Q: The target is a PepSY domain-containing protein from Alphaproteobacteria: MRFAPFLLAAVMATALPATSQAQQRPDEQNEARRDLRSGAVRPLRDIERRVLPTKQGMQYLGPEYDPAAMVYRLKFIRDGRVMFVDVDAKTGQILGESR

The starting design is a 94-residue minibinder: MLREILEEIYGDEELVDIGLKLLEEHGDNEEFYDYVMGVLLDKEDSYEYRAAYVFYSARVLKKMLDAGMPPEEAKEEAKEQMSNIGVAAALYNA

A model of the two together, with the target as the first chain:
């Protein structure tokens, strides 16, 4: 991938200071990994591939995951408004959409 | 204004500069987005992780500001989304 070496080189050359702000929610990360490995949830990429084509005209901000509810939240923005689609991570079923 | 907000959040001008340069070069390119999510999947703090993290934060924040969201609101919304990105990235792989 052409851009990956540039990213790595730029990081190595200029961004040496450590920052702990990059680490967050390690217990939830571990739980999420276990859910994925056990097959309890569908991979997030599969959910994105299904939902994003249905949201033409909006800018995709990215995903969130709630491990307690096992829900993916895909967030979008249009006209100054954040919108989201909630998807059951276990089944891939859309649970609801915001306005 | 984007740079100022990112510097307030991260406190590392060089890292912010890298993140903004990556955003300028790659934008919303799908292959780069996939690469970034793969890097964020890694729990270990690394320069790659930090650069990917700031890039993603800059990407989100820029979209919010460009859509007309007030800067204070955009800052808080971006921080909220970034607080969960490591968890979401752990589930990303196809």
């Amino acid at each position: 991938m052409r851009f990956a070496p540039f990213l790595l080189a730029a990081v190595m050359a200029t961004a040496l200071p450590a920052t702990s702000q990059a680490q967050q929610r390690p217990d939830e990360q571990n739980e999420a990994r276990r859910d994925l490995r056990s097959g309890a949830v569908r991979p997030l990429r599969d959910i994105e591939r299904r939902v994003l084509p249905t949201k033409q005209g909006m800018q995709y901000l990215g995903p969130e995951y709630d491990p307690a509810a096992m829900v993916y939240r895909l967030k979008f923005i249009r006209d100054g408004r954040v919108m989201f689609v909630d998807v059951d991570a276990k089944t891939g079923q859309i649970l609801g959409e915001s306005r | 204004m984007l740079r100022e907000i990112l510097e307030e959040i991260y406190g590392d001008e060089e890292l912010v500069d890298i993140g903004l340069k990556l955003l300028e070069e790659h934008g919303d390119n799908e292959e780069f987005y996939d690469y970034v999510m793969g890097v964020l999947l890694d729990k270990e703090d690394s320069y790659e992780y930090r650069a990917a993290y700031v890039f993603y934060s800059a990407r989100v924040l820029k979209k919010m500001l460009d859509a007309g969201m007030p800067p204070e609101e955009a800052k808080e919304e971006a921080k909220e989304q970034m607080s969960n990105i490591g968890v979401a990235a752990a589930l990303y792989n196809a």

Where do they meet?

A: Binder helix 4 lies against the target strand around Leu61. Helix 5 runs past target Pro63, Glu64 and Tyr65 toward a hydrophobic patch that includes Ala32, Leu44 and Tyr72, while acidic residues on helix 3 pair with target Arg45. All structures and outcomes here are computed, not measured.

Q: The template, our best design so far, begins as that minibinder. Its Met64 touches target Leu61 and Ile77, and its Ala88 touches target Pro63 and Glu64. How does Met64Phe/Ala88Val alter recognition?

A: Predicted recognition worsens sharply. No reliable pose emerges, so there are no new contacts to read. Both side chains grow and may crowd the interface, but neither can be blamed alone.

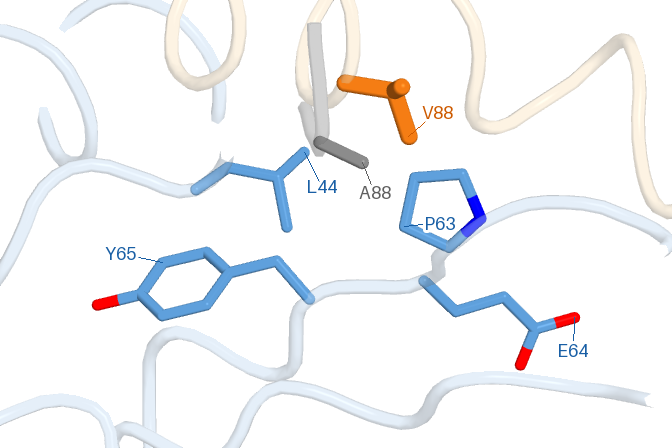
Ala88Val, with the old side chain gray, the new one orange, and target Leu44, Pro63, Glu64 and Tyr65 blue. These views use one predicted model apiece and draw its polar contacts as dashes; some don't hold up in repeat predictions, and the text doesn't count them.

Q: Binder Ala67, in helix 4, rests on target Ile77 and shares a backbone hydrogen bond with Gly80. Is binding tighter, looser or the same with Ala67Lys?

A: Looser, by prediction. Lysine keeps those contacts and reaches target Gln59 and the Gly57 backbone, but the binder shifts. Lost hydrogen bonds to target Arg33, Glu48 and Tyr60 may outweigh the gains.

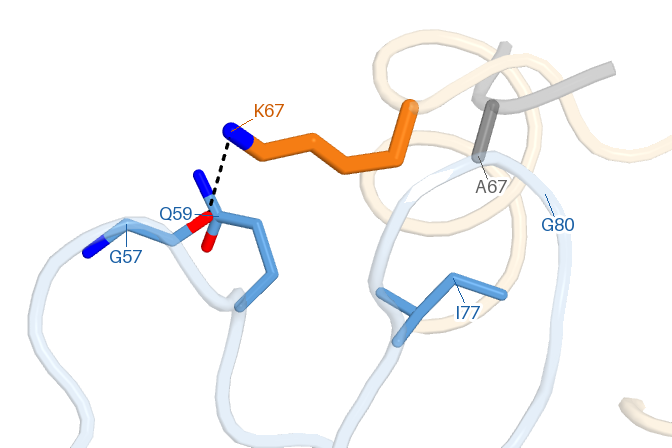
Ala67Lys beside target Gly57, Gln59, Ile77 and Gly80.

Q: In helix 5, binder Gln81 hydrogen-bonds to the target's Leu61 backbone, and binder Leu91 sits in the hydrophobic patch. Is Gln81Arg/Leu91Glu a stronger binder than the template?

A: No, it is predicted to be far weaker, and its placement is uncertain. Burying glutamate's charge among nonpolar groups is plausibly costly, though the arginine may contribute.

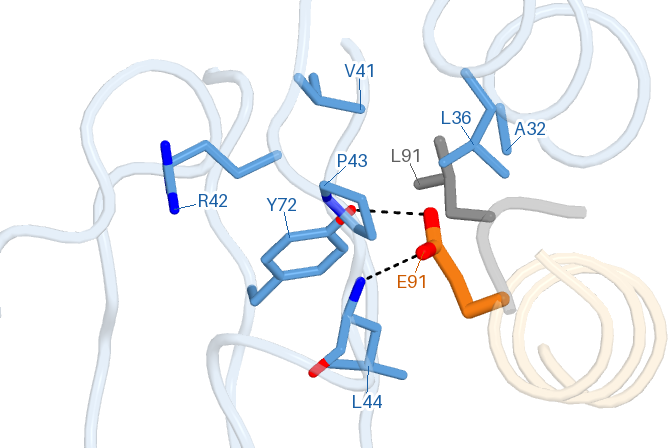
Leu91Glu among target Ala32, Leu36, Leu44 and Tyr72.

Q: Binder Leu22, in helix 2, has no lasting contact with the target. Does Leu22Glu hurt or help?

A: Neither, in the predictions. Glutamate also stays clear of the target, which probably explains the indifference. The template remains the starting design.

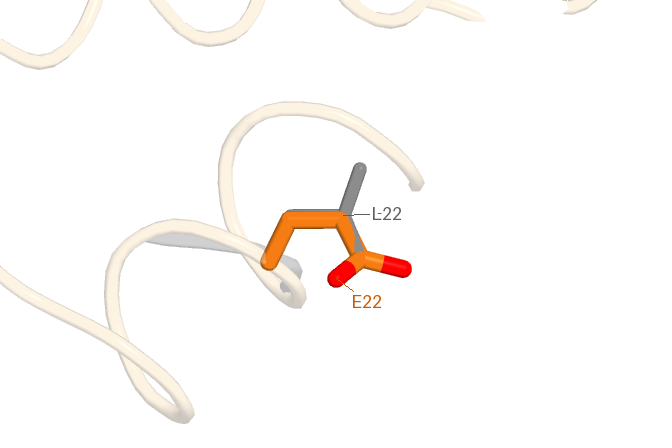
Leu22Glu, with the old binder overlaid on the new pose and no target residue close enough to draw.

Q: Binder Lys43, in a loop, leans on target Gln29 and hydrogen-bonds to Asn30. Does Lys43Gly damage the interface?

A: No, it is expected to benefit binding, and it joins the template. Glycine gives up both contacts and only grazes target Arg33. Removing a long, positive side chain near that arginine may be worth more than the contacts it made.

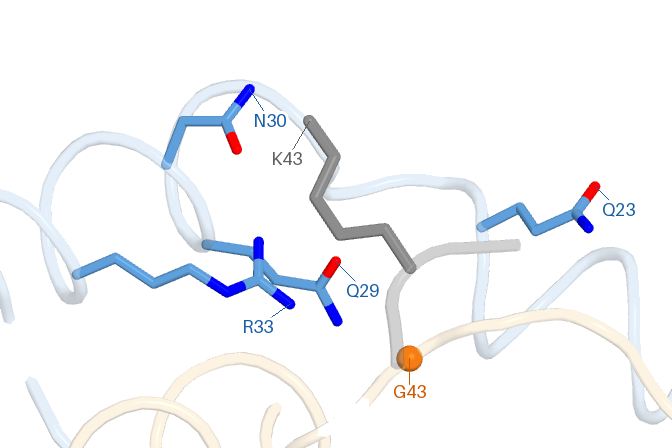
Lys43Gly near target Gln23, Gln29, Asn30 and Arg33.

Q: Binder Asp28, in a loop, brushes target Gln59, and binder Asp42, in helix 3, brushes target Arg33. Would Asp28Ile/Asp42Glu be worth keeping?

A: No, predicted binding declines steeply. Neither new residue holds on to the target, and the binder moves, losing a salt bridge to target Arg45 and a hydrogen bond to Glu48. The faint original contacts do not explain so large a change.

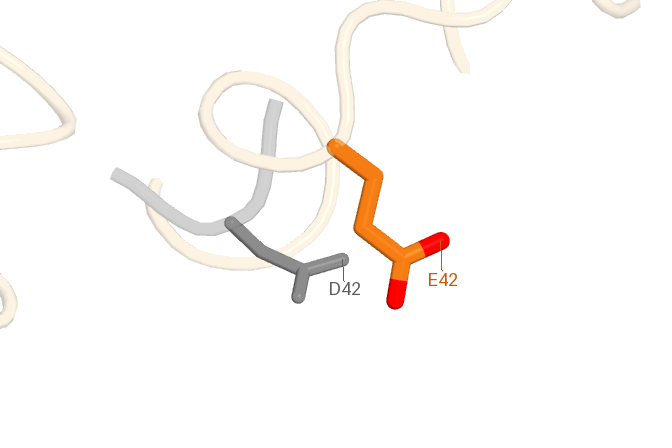
Asp42Glu, with no target residue near enough to show.

Q: Binder loop residue Asp45 lightly touches target Thr19 and Gln23. What does Asp45Ile do to recognition?

A: Modelled recognition worsens. Isoleucine skims target Leu16, and binder Tyr49 and Tyr53 settle against that leucine in a shifted pose. The added hydrophobicity may favor an arrangement that sacrifices contacts with target Glu48, Pro63 and Arg33.

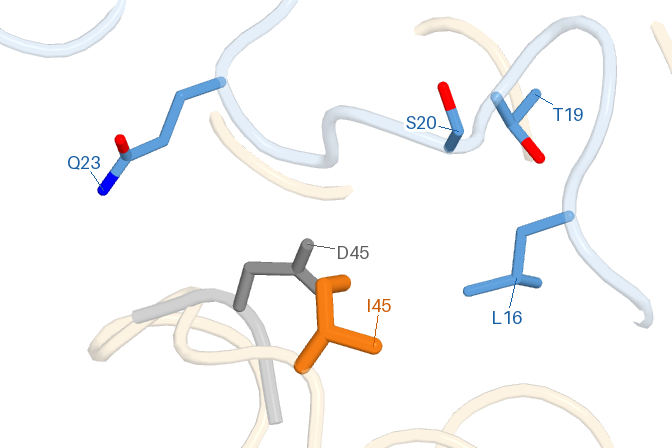
Asp45Ile near target Leu16, Thr19, Ser20 and Gln23.

Q: Binder Leu91 contacts target Ala32, Leu36, Tyr65 and Tyr72, with a backbone hydrogen bond to Leu44. What is the verdict on Leu91Val?

A: Much tighter predicted binding, so it enters the template alongside Gly43. Valine keeps the backbone bond and trades packing against target Leu36 for Leu44. Its shorter, branched side chain probably seats helix 5 better, since binder Val87 also gains contact with target Gln29 and Pro67.

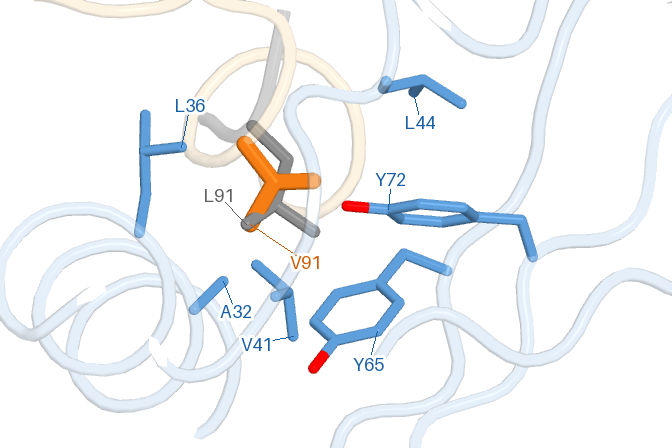
Leu91Val among target Ala32, Leu36, Leu44, Tyr65 and Tyr72.

Q: Binder Tyr49, in helix 4, rests on target Ala22, while binder Val91 occupies the hydrophobic patch. Does Tyr49Ile/Val91Leu bind more strongly than the template?

A: No, far more weakly, as modelled. Ile49 loses hold of the target, Leu91 stops packing against target Leu44, and the pose shifts. The previous round suggests leucine accounts for much of this, though losing the tyrosine may matter too.

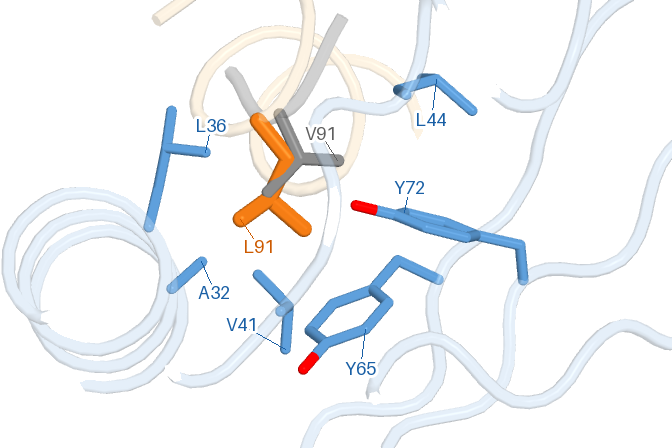
Val91Leu facing target Ala32, Leu44, Tyr65 and Tyr72.

Q: Binder Val87 nestles among target Arg25, Glu28, Gln29, Tyr65 and Pro67, while the binder's terminal Ala94 has no steady partner. Does Val87Ile/Ala94Glu help or hurt?

A: Neither, by prediction, so the template stands. Isoleucine meets the same neighbors, suggesting room for an extra carbon. Glu94 reaches target Pro43, but binder Ser83 loses a hydrogen bond to target Arg25.

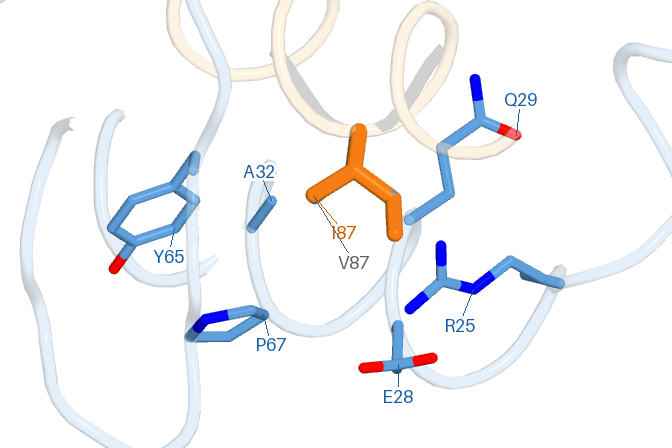
Val87Ile among target Arg25, Glu28, Gln29, Tyr65 and Pro67.

Q: Binder Ala67 meets target Ile77 and Gly80. Binder Asn84, in helix 5, touches target Glu64 and bonds to the Tyr65 backbone. Would Ala67Tyr/Asn84Arg damage the interface?

A: No, binding is expected to hold, though the pair is not adopted. Tyrosine adds a hydrogen bond to target Gln59, while arginine loses the backbone bond and approaches the target's similarly charged Arg25. A gain and a cost may cancel.

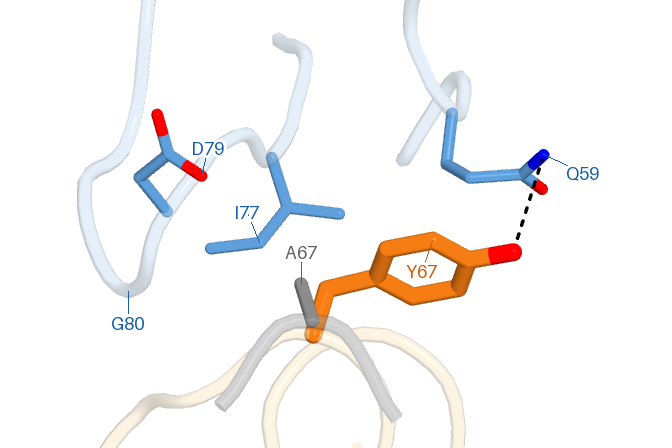
Ala67Tyr beside target Gln59, Ile77, Asp79 and Gly80.

Q: Also in helix 5, binder Gln81 contacts target Leu61, and binder Ala90 lies against target Ala32 and Arg33. Is Gln81Tyr/Ala90Tyr worth adopting?

A: No, computed binding falls greatly. Tyr81 bonds to the target's Pro63 backbone and Tyr90 to target Arg33, yet helix 3 loses links to target Arg45 and Glu48. The rings may gain local contacts at the expense of the overall fit, although their separate effects are unknown.

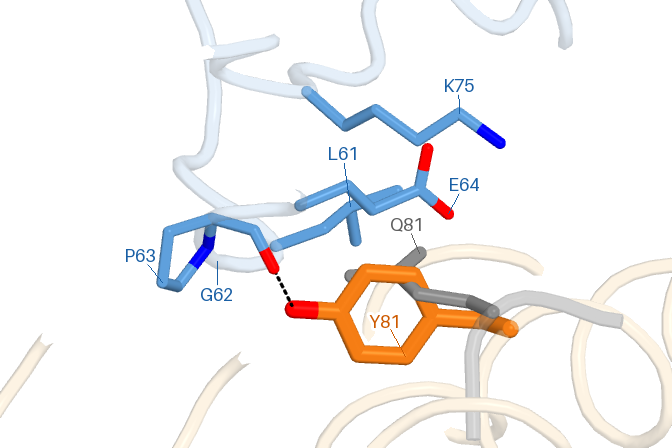
Gln81Tyr beside target Leu61, Gly62, Pro63, Glu64 and Lys75.

Q: Binder Tyr10, in helix 1, makes no consistent target contact. How does Tyr10His affect recognition?

A: Predicted recognition is essentially unchanged, and tyrosine stays. The histidine's backbone hydrogen-bonds to target Gln21, but such a peripheral bond may do little more than replace one to water.

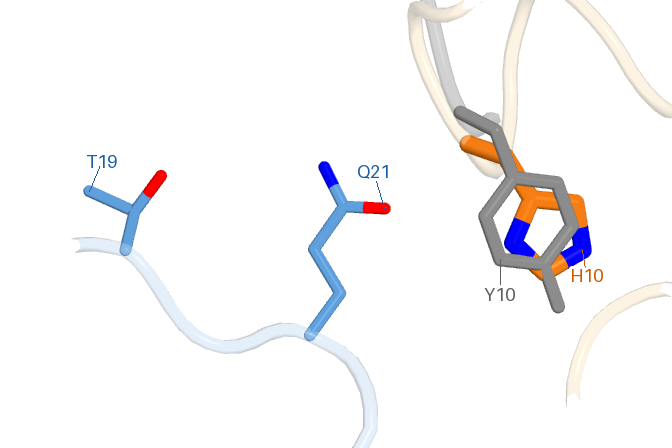
Tyr10His near target Thr19 and Gln21.

Q: Binder Val91 packs against target Ala32, Leu44, Tyr65 and Tyr72. Tighter, looser or the same with Val91Asn?

A: Far looser, the predictions say. Asparagine keeps the backbone bond and adds a hydrogen bond to target Tyr72, but loses packing against Leu44. It is close to valine in size, so this patch seems to need nonpolar character as well as compactness.

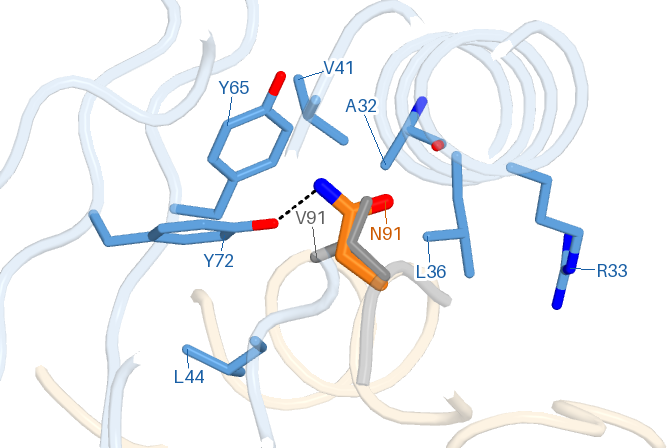
Val91Asn among target Ala32, Leu44, Tyr65 and Tyr72.

Q: Binder Ala88, in helix 5, sits against target Pro63 and Glu64. Is Ala88Trp stronger than the template?

A: No, it is modelled as much weaker. Tryptophan keeps both neighbors and bonds to the Pro63 backbone, but binder Val87 and Ala90 lose contacts with target Gln29, Ala32 and Arg33. Its bulk probably wedges the helix away, which would also fit the round that included Ala88Val.

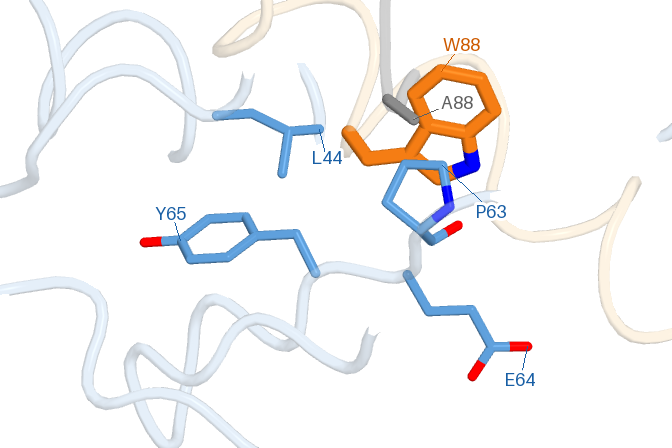
Ala88Trp against target Leu44, Pro63, Glu64 and Tyr65.

Q: Binder Glu30, in helix 3, packs against target Arg45 and forms a salt bridge with it. Say whether Glu30Ile hurts or helps.

A: Neither, as computed, and it is not carried forward. Isoleucine retains the packing without the charge. The bridge may be dispensable because binder Asp34 pairs with the same arginine.

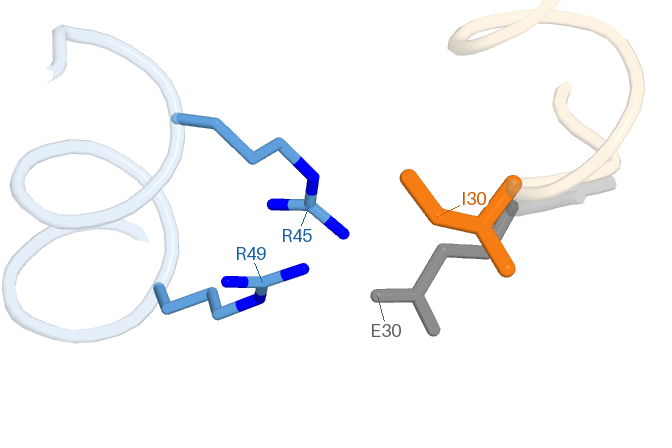
Glu30Ile near target Arg45 and Arg49.

Q: Binder Met69, in a loop, just reaches target Ile77, Gly80 and Val82. Can you tell whether Met69Val damages the interface?

A: Predicted binding holds, and the template keeps methionine. Valine settles against target Gly80, while binder Ala67 loses its backbone bond to that glycine, perhaps an even trade.

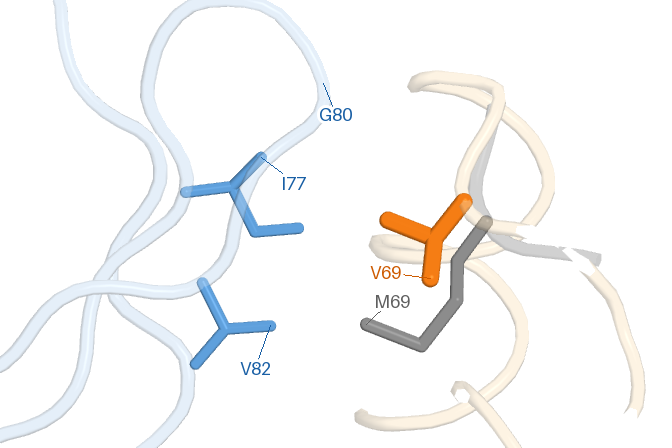
Met69Val beside target Ile77, Gly80 and Val82.

Q: Binder Ile9, in helix 1, has no stable target contact, and binder Leu41, in helix 3, bonds through its backbone to target Arg33. Would Ile9Leu/Leu41Ala be worth keeping?

A: Yes, predicted binding improves, and both join the template. Leu9 grazes target Ala18, Ala41 keeps the bond to Arg33, and binder Asp42 adds another, although binder Glu30 leaves target Arg45. A smaller residue at 41 may let the backbone approach Arg33, but neither mutation is tested alone.

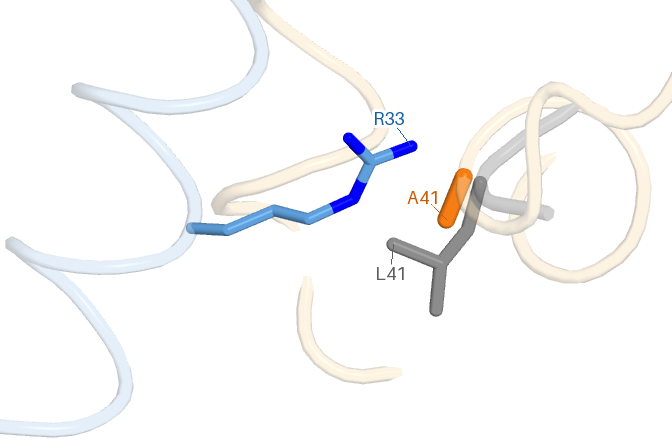
Leu41Ala beside target Arg33.

Q: Binder Gly43 now bonds through its backbone to target Gln23, and binder Arg50, in helix 4, rests on target Thr19. How does Gly43Ser/Arg50Gln alter recognition?

A: Modelled recognition barely changes, so the template stands. Serine brushes target Gln29 and Arg33, and glutamine skims target Ala15. Position 43 seems to accept another small, uncharged residue.

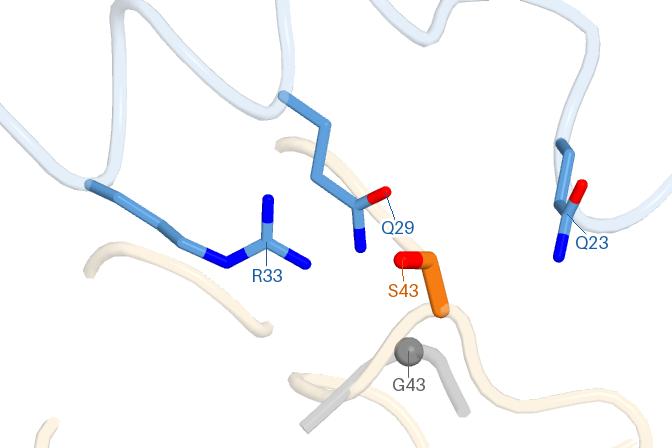
Gly43Ser near target Gln23, Gln29 and Arg33.

Q: Which design ranks best overall?

A: The one carrying Ile9Leu/Leu41Ala/Lys43Gly/Leu91Val, predicted to bind far better than the start, with a confidently modelled interface: MLREILEELYGDEELVDIGLKLLEEHGDNEEFYDYVMGVLADGEDSYEYRAAYVFYSARVLKKMLDAGMPPEEAKEEAKEQMSNIGVAAAVYNA

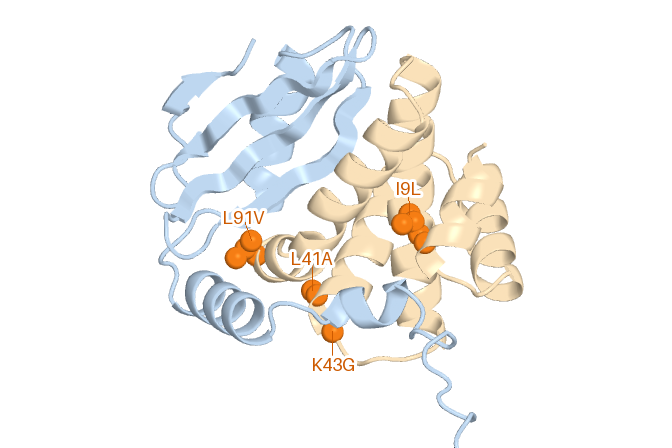
The final complex, with the target pale blue, the binder pale orange and side chains that differ from the start as orange spheres.

Q: What does this target want from a binder?

A: The predictions favor a closely seated helix 5. The clearest preference is at binder position 91, where compact, nonpolar valine suits target Ala32, Leu44, Tyr65 and Tyr72 far better than leucine or asparagine. Nearby, they favor alanine at 88 against target Pro63 and Glu64, and accept valine or isoleucine at 87. Near target Arg33, they favor a small, uncharged residue at binder position 43, and alanine at 41 when paired with leucine at 9.

The rest of the modelled interface relies on binder Tyr56, Arg59, Lys63 and Gln81 hydrogen-bonding to the target backbone at Tyr60 and Leu61, with nonpolar binder Val60 and Met64 covering that leucine. Binder Asp34 and Glu77 pair with target Arg45 and Lys75, and binder Tyr92 lies against target Leu44 and Arg45. None of these binder residues is varied alone, so their individual worth is uncertain.

The predictions disfavor polarity at binder position 91, bulk at 88, lysine at 67, isoleucine at 45, and tyrosines at 81 and 90 together. Several of those add a hydrogen bond and still rank lower, so the favored designs are those that preserve the fit of the whole interface.